The target is the FAD assembly factor SdhE from a Deltaproteobacteria bacterium.

Target sequence: MDEERDIIIKKIRFHASKRSSLELELVLNRFLDRCLESFDCDELLSVEKLLSVDDLELSKAIFRKKSPPVEMEHGLWQRILDSIYEDE

Starting minibinder sequence: QEEEEEEEEGGASESEAEAEEEELERIMHSLLNELRRVRRRKRAGEDAEEVKRETRRIFERYRARLDRIPRRVSARVYRYFLRRMKILFRLL

Predicted starting complex, target first:
């Protein structure tokens, strides 16, 4: 139960840290640090899909605040953006 | 597909906007290279406060460069680059 979840979370963290773009590495880790423990399994799967998006598309979605580049649960993308852009 | 996009009607201001956007990308590329060096120093265990001061000096220098770029590019493009710099500064 928690073991599968922990494995998925570690995988997500690893892929977020392996980005060739320093910008994306920093913003993804910011988002994960703030939100990852609150996600249910479906949301974790959506995050995995998000991490499969290439750096260019993901960068545009985050820094130009566009629609999510993959299908996500309602409200999840906005939570991701809020976690990145929120100061504290 | 309507492939033929580029009608030659723009002119000098379109070419100048492209040149300014390329300048902004060069500035960001240079900034990212500087920040990668700072990241390596941090991973090597250098004094955390010294690394933070160097990081702040780097961002101040690059923000000044961004602010000197004429606003011939669209406000949307300028805001995009400014947003990227602000995020890097907060998160690094």
């Amino acid at each position: 139960m928690d073991e599968e979840r922990d494995i998925i979370i570690k995988k997500i963290r690893f892929h977020a840290s392996k980005r060739s773009s320093l910008e994306l590495e920093l913003v993804l880790n910011r988002f994960l640090d703030r939100c990852l423990e609150s996600f249910d399994c479906d949301e974790l799967l959506s995050v995995e899909k998000l991490l499969s998006v290439d750096d260019l598309e993901l960068s545009k979605a985050i820094f130009r605040k566009k629609s999510p580049p993959v299908e996500m649960e309602h409200g999840l993308w906005q939570r991701i953006l809020d976690s990145i852009y929120e100061d504290e | 597909q309507e492939e033929e996009e580029e009608e030659e009607e723009g002119g000098a201001s379109e070419s100048e906007a492209e040149a300014e956007e390329e300048e902004l990308e060069r500035i960001m590329h240079s900034l990212l290279n500087e920040l990668r060096r700072v990241r390596r120093r941090k991973r090597a265990g250098e004094d955390a406060e010294e690394v933070k001061r160097e990081t702040r000096r780097i961002f101040e220098r690059y923000r000044a460069r961004l602010d000197r770029i004429p606003r011939r590019v669209s406000a949307r493009v300028y805001r995009y680059f400014l947003r990227r710099m602000k995020i890097l500064f907060r998160l690094l």

Nothing here is measured in a laboratory: every structure and outcome is a computed prediction.

## Trial 1

With M28Q+R83K+I87H, predicted binding to the target gets much worse. In the incumbent, here the starting design, M28 on helix 1 only grazes target E23. On helix 3, R83 hydrogen-bonds to the backbone of target F63 and rests against target Y85, while I87 packs on both rings. The variant has no reliable pose, so its contacts are unknown. A polar histidine may suit this aromatic patch poorly, and lysine offers fewer hydrogen-bond donors than arginine.

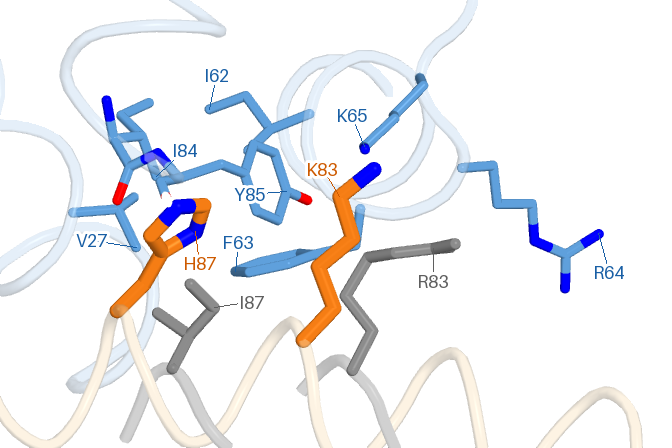
R83K and I87H near target F63, K65 and Y85, with the variant laid onto the earlier pose, old side chains in gray, new ones in orange and target residues in blue. In every panel, a dashed line is a polar contact in that particular model; only those that persist from model to model count as bonds in the text.

## Trial 2

Computed against the incumbent, R36F+R39H+L91W is strongly negative for binding. Binder R36 and R39, on helix 1, originally lie against target L22, and R39 forms a salt bridge with target E25. Binder L91, on helix 3, sits against target L26, V27 and R30. The variant cannot be placed with confidence. Histidine, shorter and mostly neutral, probably gives up the salt bridge, and tryptophan may crowd the leucine's site.

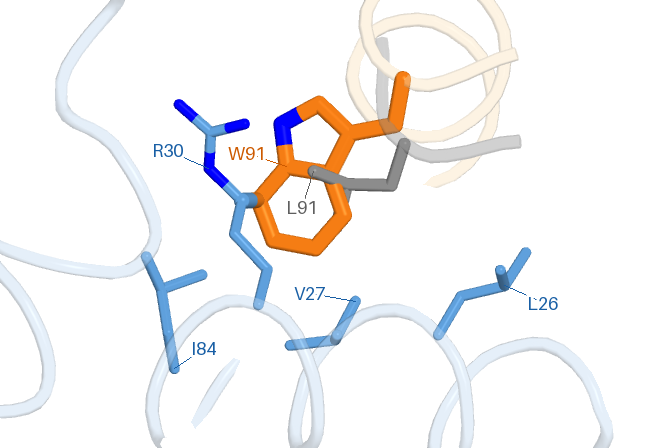
L91W beside target L26, V27 and R30.

## Trial 3

Against the target, R36Y+L91K+L92M makes for a worse predicted binder. The replacements affect contacts with target L22, through binder R36, and with target L26, through both L91 and the terminal L92. No dependable pose emerges. Lysine at 91 is a plausible liability, since it would bring a positive charge to a largely nonpolar patch beside target R30.

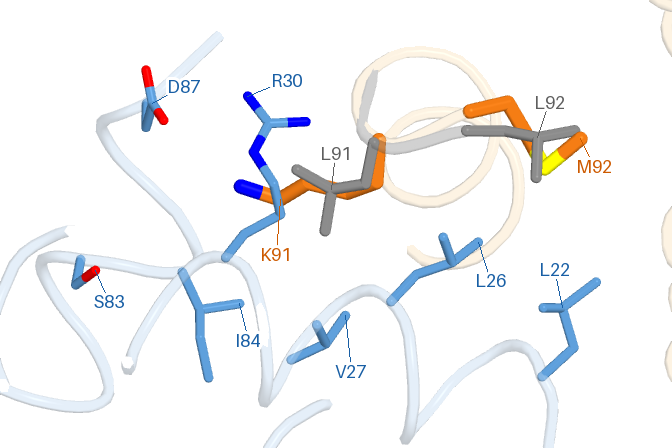
L91K and L92M near target L22, L26, V27 and R30.

## Trial 4

Introduced into the incumbent, L88H+R90N is predicted to loosen binding. On binder helix 3, H88 keeps the leucine's packing on target E23 and adds a hydrogen bond to it. R90, despite lying near the like-charged target R30, forms a salt bridge with target D87 and a hydrogen bond to the backbone of target I84. N90 instead hydrogen-bonds to target R34 and the backbone of target S83 and I84.

The pose shifts, however. Binder R39 loses its salt bridge with target E25, binder L91 leaves target L26, and binder E25 approaches the like-charged target E23. The new hydrogen bonds apparently do not repay these costs.

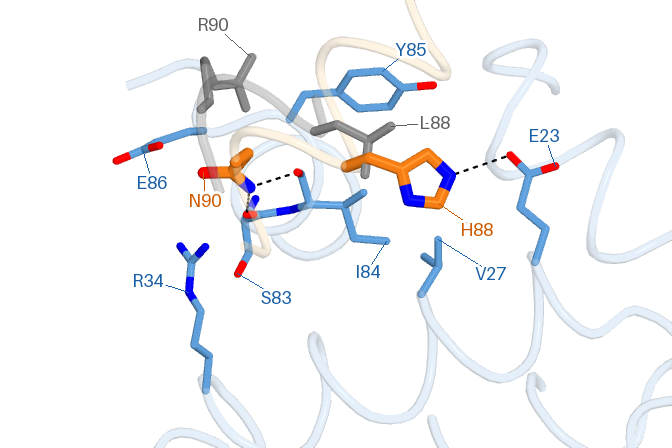
R90N and L88H near target E23, R34, S83 and I84, with the old binder laid onto the new pose.

## Trial 5

For L35A+L91F+L92F, the predicted call is worse binding. Binder L35, on helix 1, has only a glancing contact with target L22, while L91 and L92 both cover target L26. The variant's placement is uncertain. Phenylalanine keeps the binder's tail hydrophobic, but two rigid rings may fit less well than two leucines, and alanine may remove useful bulk from helix 1.

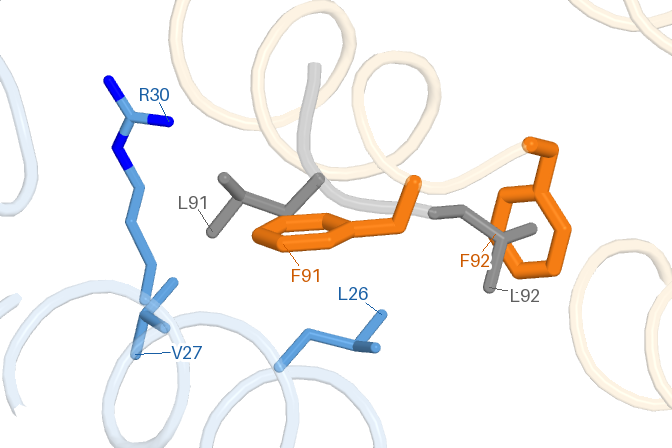
L91F and L92F beside target L26, V27 and R30.

## Trial 6

The predicted effect of R39F+L88R on binding is strongly negative. Phenylalanine cannot reproduce the salt bridge between binder R39 and target E25. Arginine at 88 might seem a natural partner for target E23, which L88 packs against, but binder R84 already pairs with that glutamate. With no credible pose, a lost ion pair and crowded positive charges remain only possible explanations.

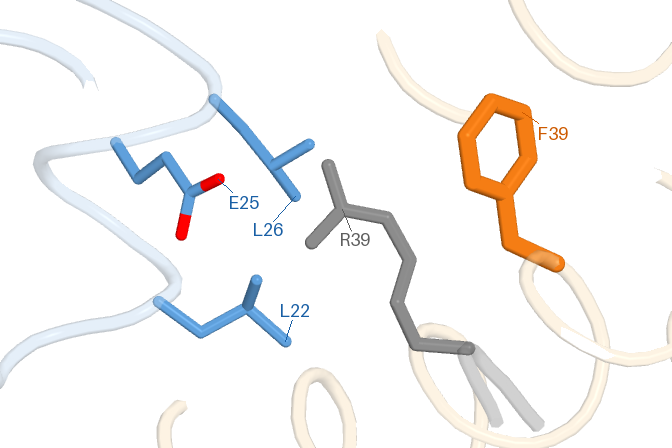
R39F beside target L22, E25 and L26.

## Trial 7

When it comes to L88N+L91I, predicted binding gets much worse. The original leucines cover target E23, L26, V27 and R30 between them, and the variant settles into no trustworthy pose. Asparagine removes nonpolar surface at 88. Isoleucine retains it at 91 but branches closer to the backbone, which may alter the fit. Both also favor helices less than leucine does.

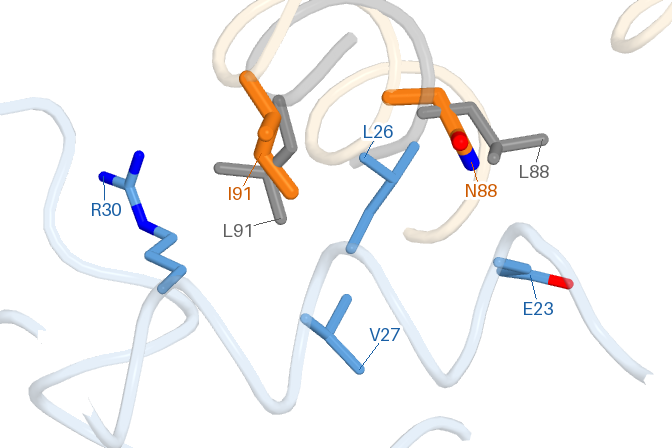
L91I and L88N near target E23, L26, V27 and R30.

## Trial 8

Computed against the incumbent, R83L+L91R is strongly negative for binding. Leucine at 83 would remove a positive charge near target K65, but its side chain cannot hydrogen-bond to the backbone of target F63. Arginine at 91, like the earlier lysine, would replace nonpolar packing with a charge beside target R30. The pose is unresolved, and either replacement could be responsible.

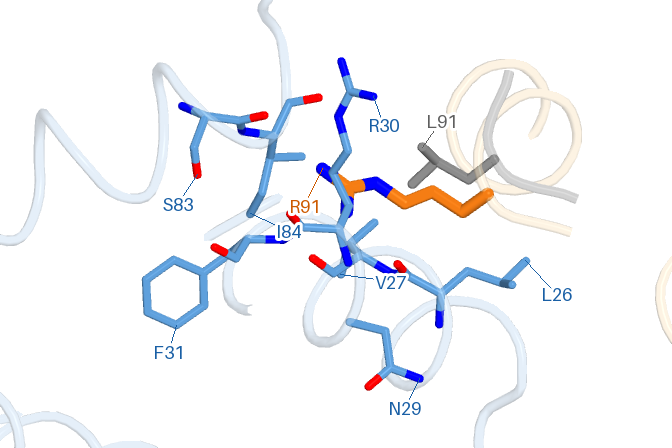
L91R near target L26, V27 and R30, with the variant laid onto the earlier pose.

## Trial 9

Against the target, R36Y+L91V makes for a worse predicted binder. Again no reliable pose is found. Valine may be too short to span target L26, V27 and R30 as binder L91 does. Tyrosine at 36, present also in trial 3, may instead be at fault, since it exchanges a flexible chain for a rigid ring against target L22.

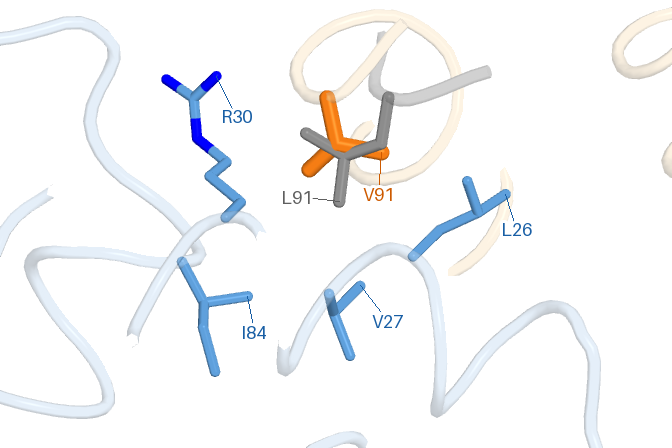
L91V beside target L26, V27 and R30.

## Trial 10

Built into the incumbent, N33D+A64R is predicted to leave binding about the same. Neither position 33 on binder helix 1 nor position 64 on helix 2 makes a steady target contact, before or after. Their lack of contact probably explains why the new charges are tolerated. The incumbent is retained.

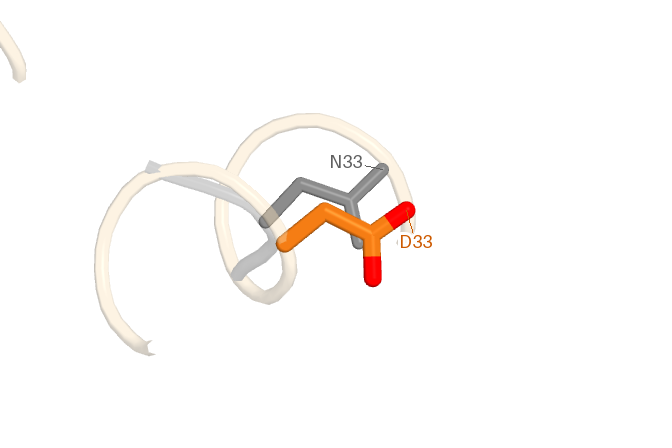
N33D, with no target residue close enough to be drawn.

## Trial 11

For L35W+R84K, the predicted call is much worse binding. Binder R84, on helix 3, packs on target E23 and F63 and forms a salt bridge with E23. Lysine keeps the charge but lacks the flat guanidinium group that may help serve both partners. Tryptophan adds considerable bulk where binder L35 only brushes target L22. The pose is too uncertain to distinguish these explanations.

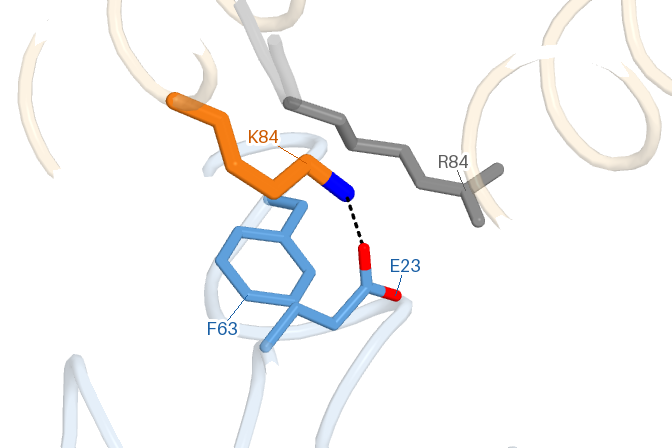
R84K beside target E23 and F63.

## Trial 12

The predicted effect of R36F+R84D+L92Y on binding is strongly negative. Rings replace the binder side chains lying on target L22 and L26, and the variant cannot be confidently placed. The clearest chemical concern is aspartate at 84, which would turn attraction to target E23 into repulsion and probably fall short of target F63.

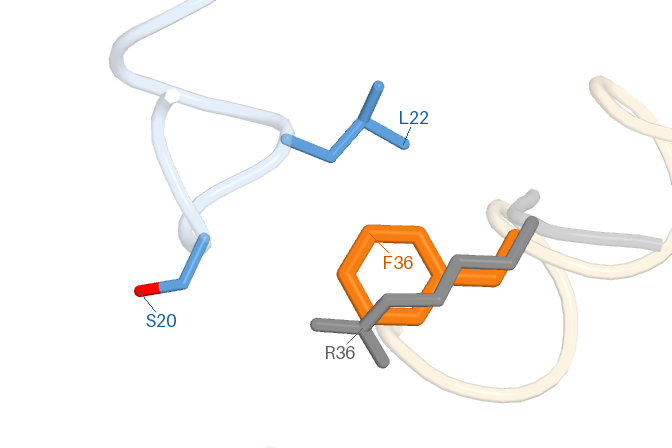
R36F near target S20 and L22, with the variant laid onto the earlier pose.

## Trial 13

With E2D+E21L+L32Q, predicted binding gets better. Binder positions 2 and 21 have no steady target contact in either design. On helix 1, L32 simply packs on target E23, whereas Q32 packs on target L22 and E23 and hydrogen-bonds to both E23 and the L22 backbone. Binder L88 also gains contact with target L22, although binder R90 loses its salt bridge with target D87.

Glutamine is the likeliest source of the gain, since its amide can satisfy polar groups that leucine only covers, but it is not tested alone. All three replacements enter the new incumbent.

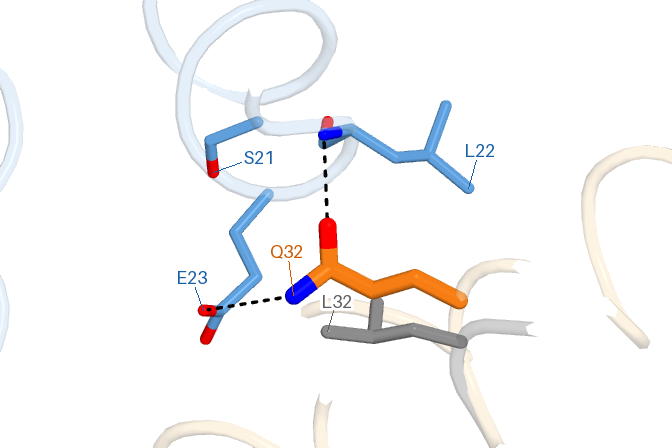
L32Q beside target S21, L22 and E23.

## Trial 14

Computed against the new incumbent, M28F+L91F is negative for binding. Binder F28 packs on target E23, which methionine scarcely reaches, and F91 keeps the leucine's contacts with target L26, V27 and R30. Binder Q32, however, loses its hydrogen bond to target E23. The ring at 28 may disturb that bond, or the ring at 91 may fit less well despite touching the same residues.

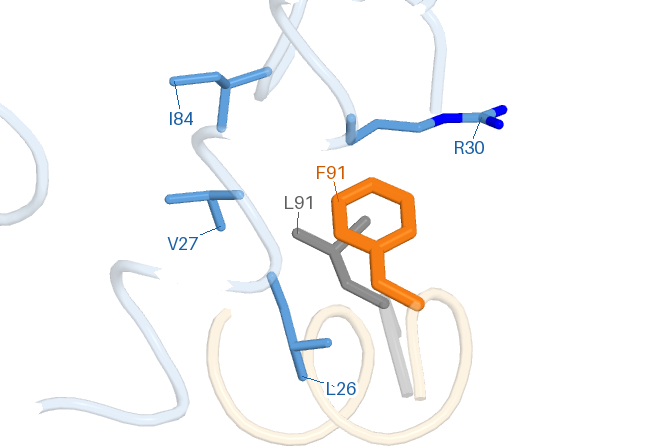
L91F beside target L26, V27 and R30.

## Trial 15

Against the target, Q1S+S15E+R39H makes for a much worse predicted binder. Binder positions 1 and 15 make no steady target contact before or after. R39 forms a salt bridge with target E25, whereas H39 has no steady partner. This is the only reported contact change, suggesting that position 39 needs a long, positive side chain, consistent with trials 2 and 6.

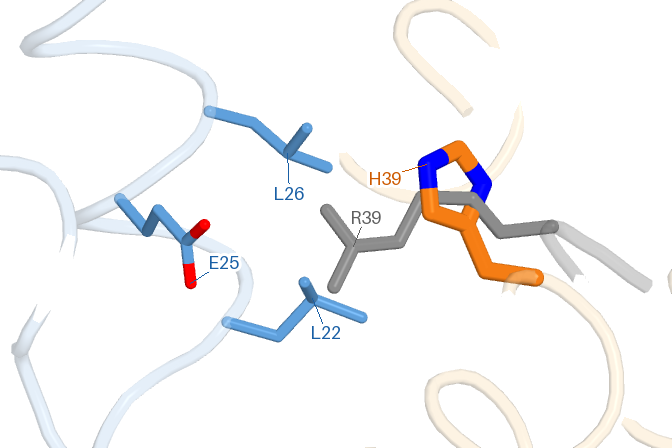
R39H near target L22, E25 and L26.

## Trial 16

Introduced into the incumbent, Q1S+L35M is predicted to tighten binding greatly. Binder S1 makes no steady target contact, and M35, like the leucine before it, only skims target L22. The differences appear elsewhere. Binder Y80 gains packing and a hydrogen bond with target S59, binder I87 trades target Y85 for V27, and binder Q32 loses its bond to the target L22 backbone.

Flexible methionine may let the helices settle differently, but the contacts at the replaced positions do not explain so large a gain. Both replacements are carried forward.

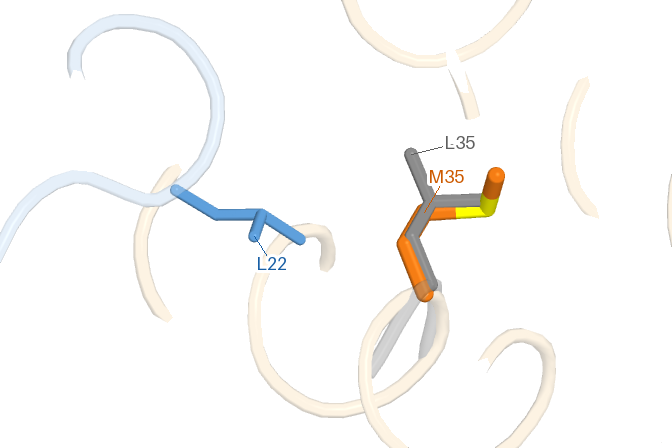
L35M beside target L22.

## Trial 17

For E7A+P70G+L92V, the predicted call is better binding. Position 7 in the binder's N-terminal loop and position 70 on helix 2 make no steady target contact in either design. V92 keeps the leucine's contact with target L26, while binder Y80 stops packing on target S59 but retains the hydrogen bond. These contacts offer no clear reason for the gain. All three replacements are kept.

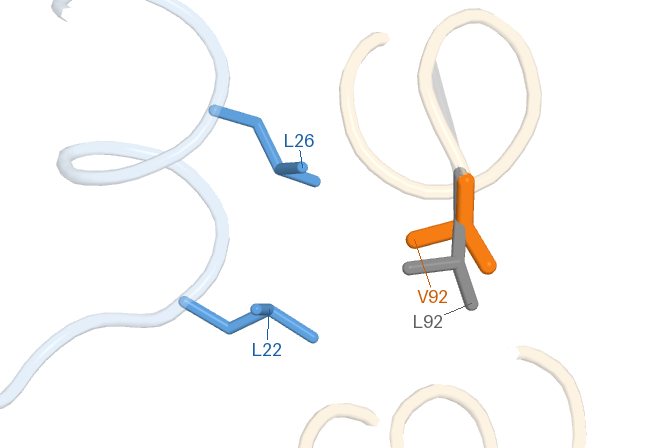
L92V near target L22 and L26.

## Resulting design and target preferences

The best design overall carries Q1S+E2D+E7A+E21L+L32Q+L35M+P70G+L92V. It has a confidently modelled interface and is predicted to bind far better than the starting design.

Final sequence: SDEEEEAEEGGASESEAEAELEELERIMHSLQNEMRRVRRRKRAGEDAEEVKRETRRIFERYRARLDRIGRRVSARVYRYFLRRMKILFRLV

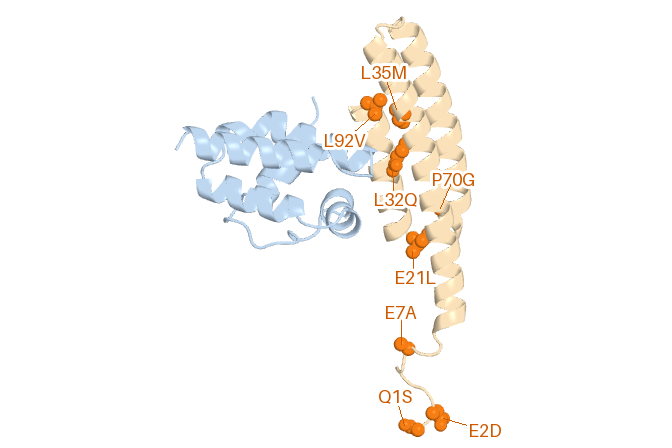
The whole final complex, with the target in pale blue, the binder in pale orange and the side chains that differ from the start as orange spheres.

On binder helix 1, the predictions favor glutamine at 32 to hydrogen-bond with target E23 and arginine at 39 to pair with target E25. Arginine at 36 lies on target L22 and bonds to the backbone of target S20. At 35, methionine accompanies the largest gain, while alanine and tryptophan appear only in losing variants.

On helix 3, the predictions favor keeping tyrosine at 80 against target S59, F63 and R64. Arginines at 83 and 90 reach the target backbone at F63 and I84, with R90 also pairing with target E88, and arginine at 84 pairs with target E23. Aliphatic side chains complete the interface: I87, L88, L91 and V92 together cover target L22, E23, L26, V27 and F63.

The predictions disfavor removing the positive charge at 39 or 84, placing polar residues at 87 or 88, and adding rings at 28, 36 or 92. Every variant that replaces L91 also fares worse, whether the new side chain is charged, aromatic or branched near the backbone. Because every trial combines replacements, these preferences are inferences rather than isolated effects.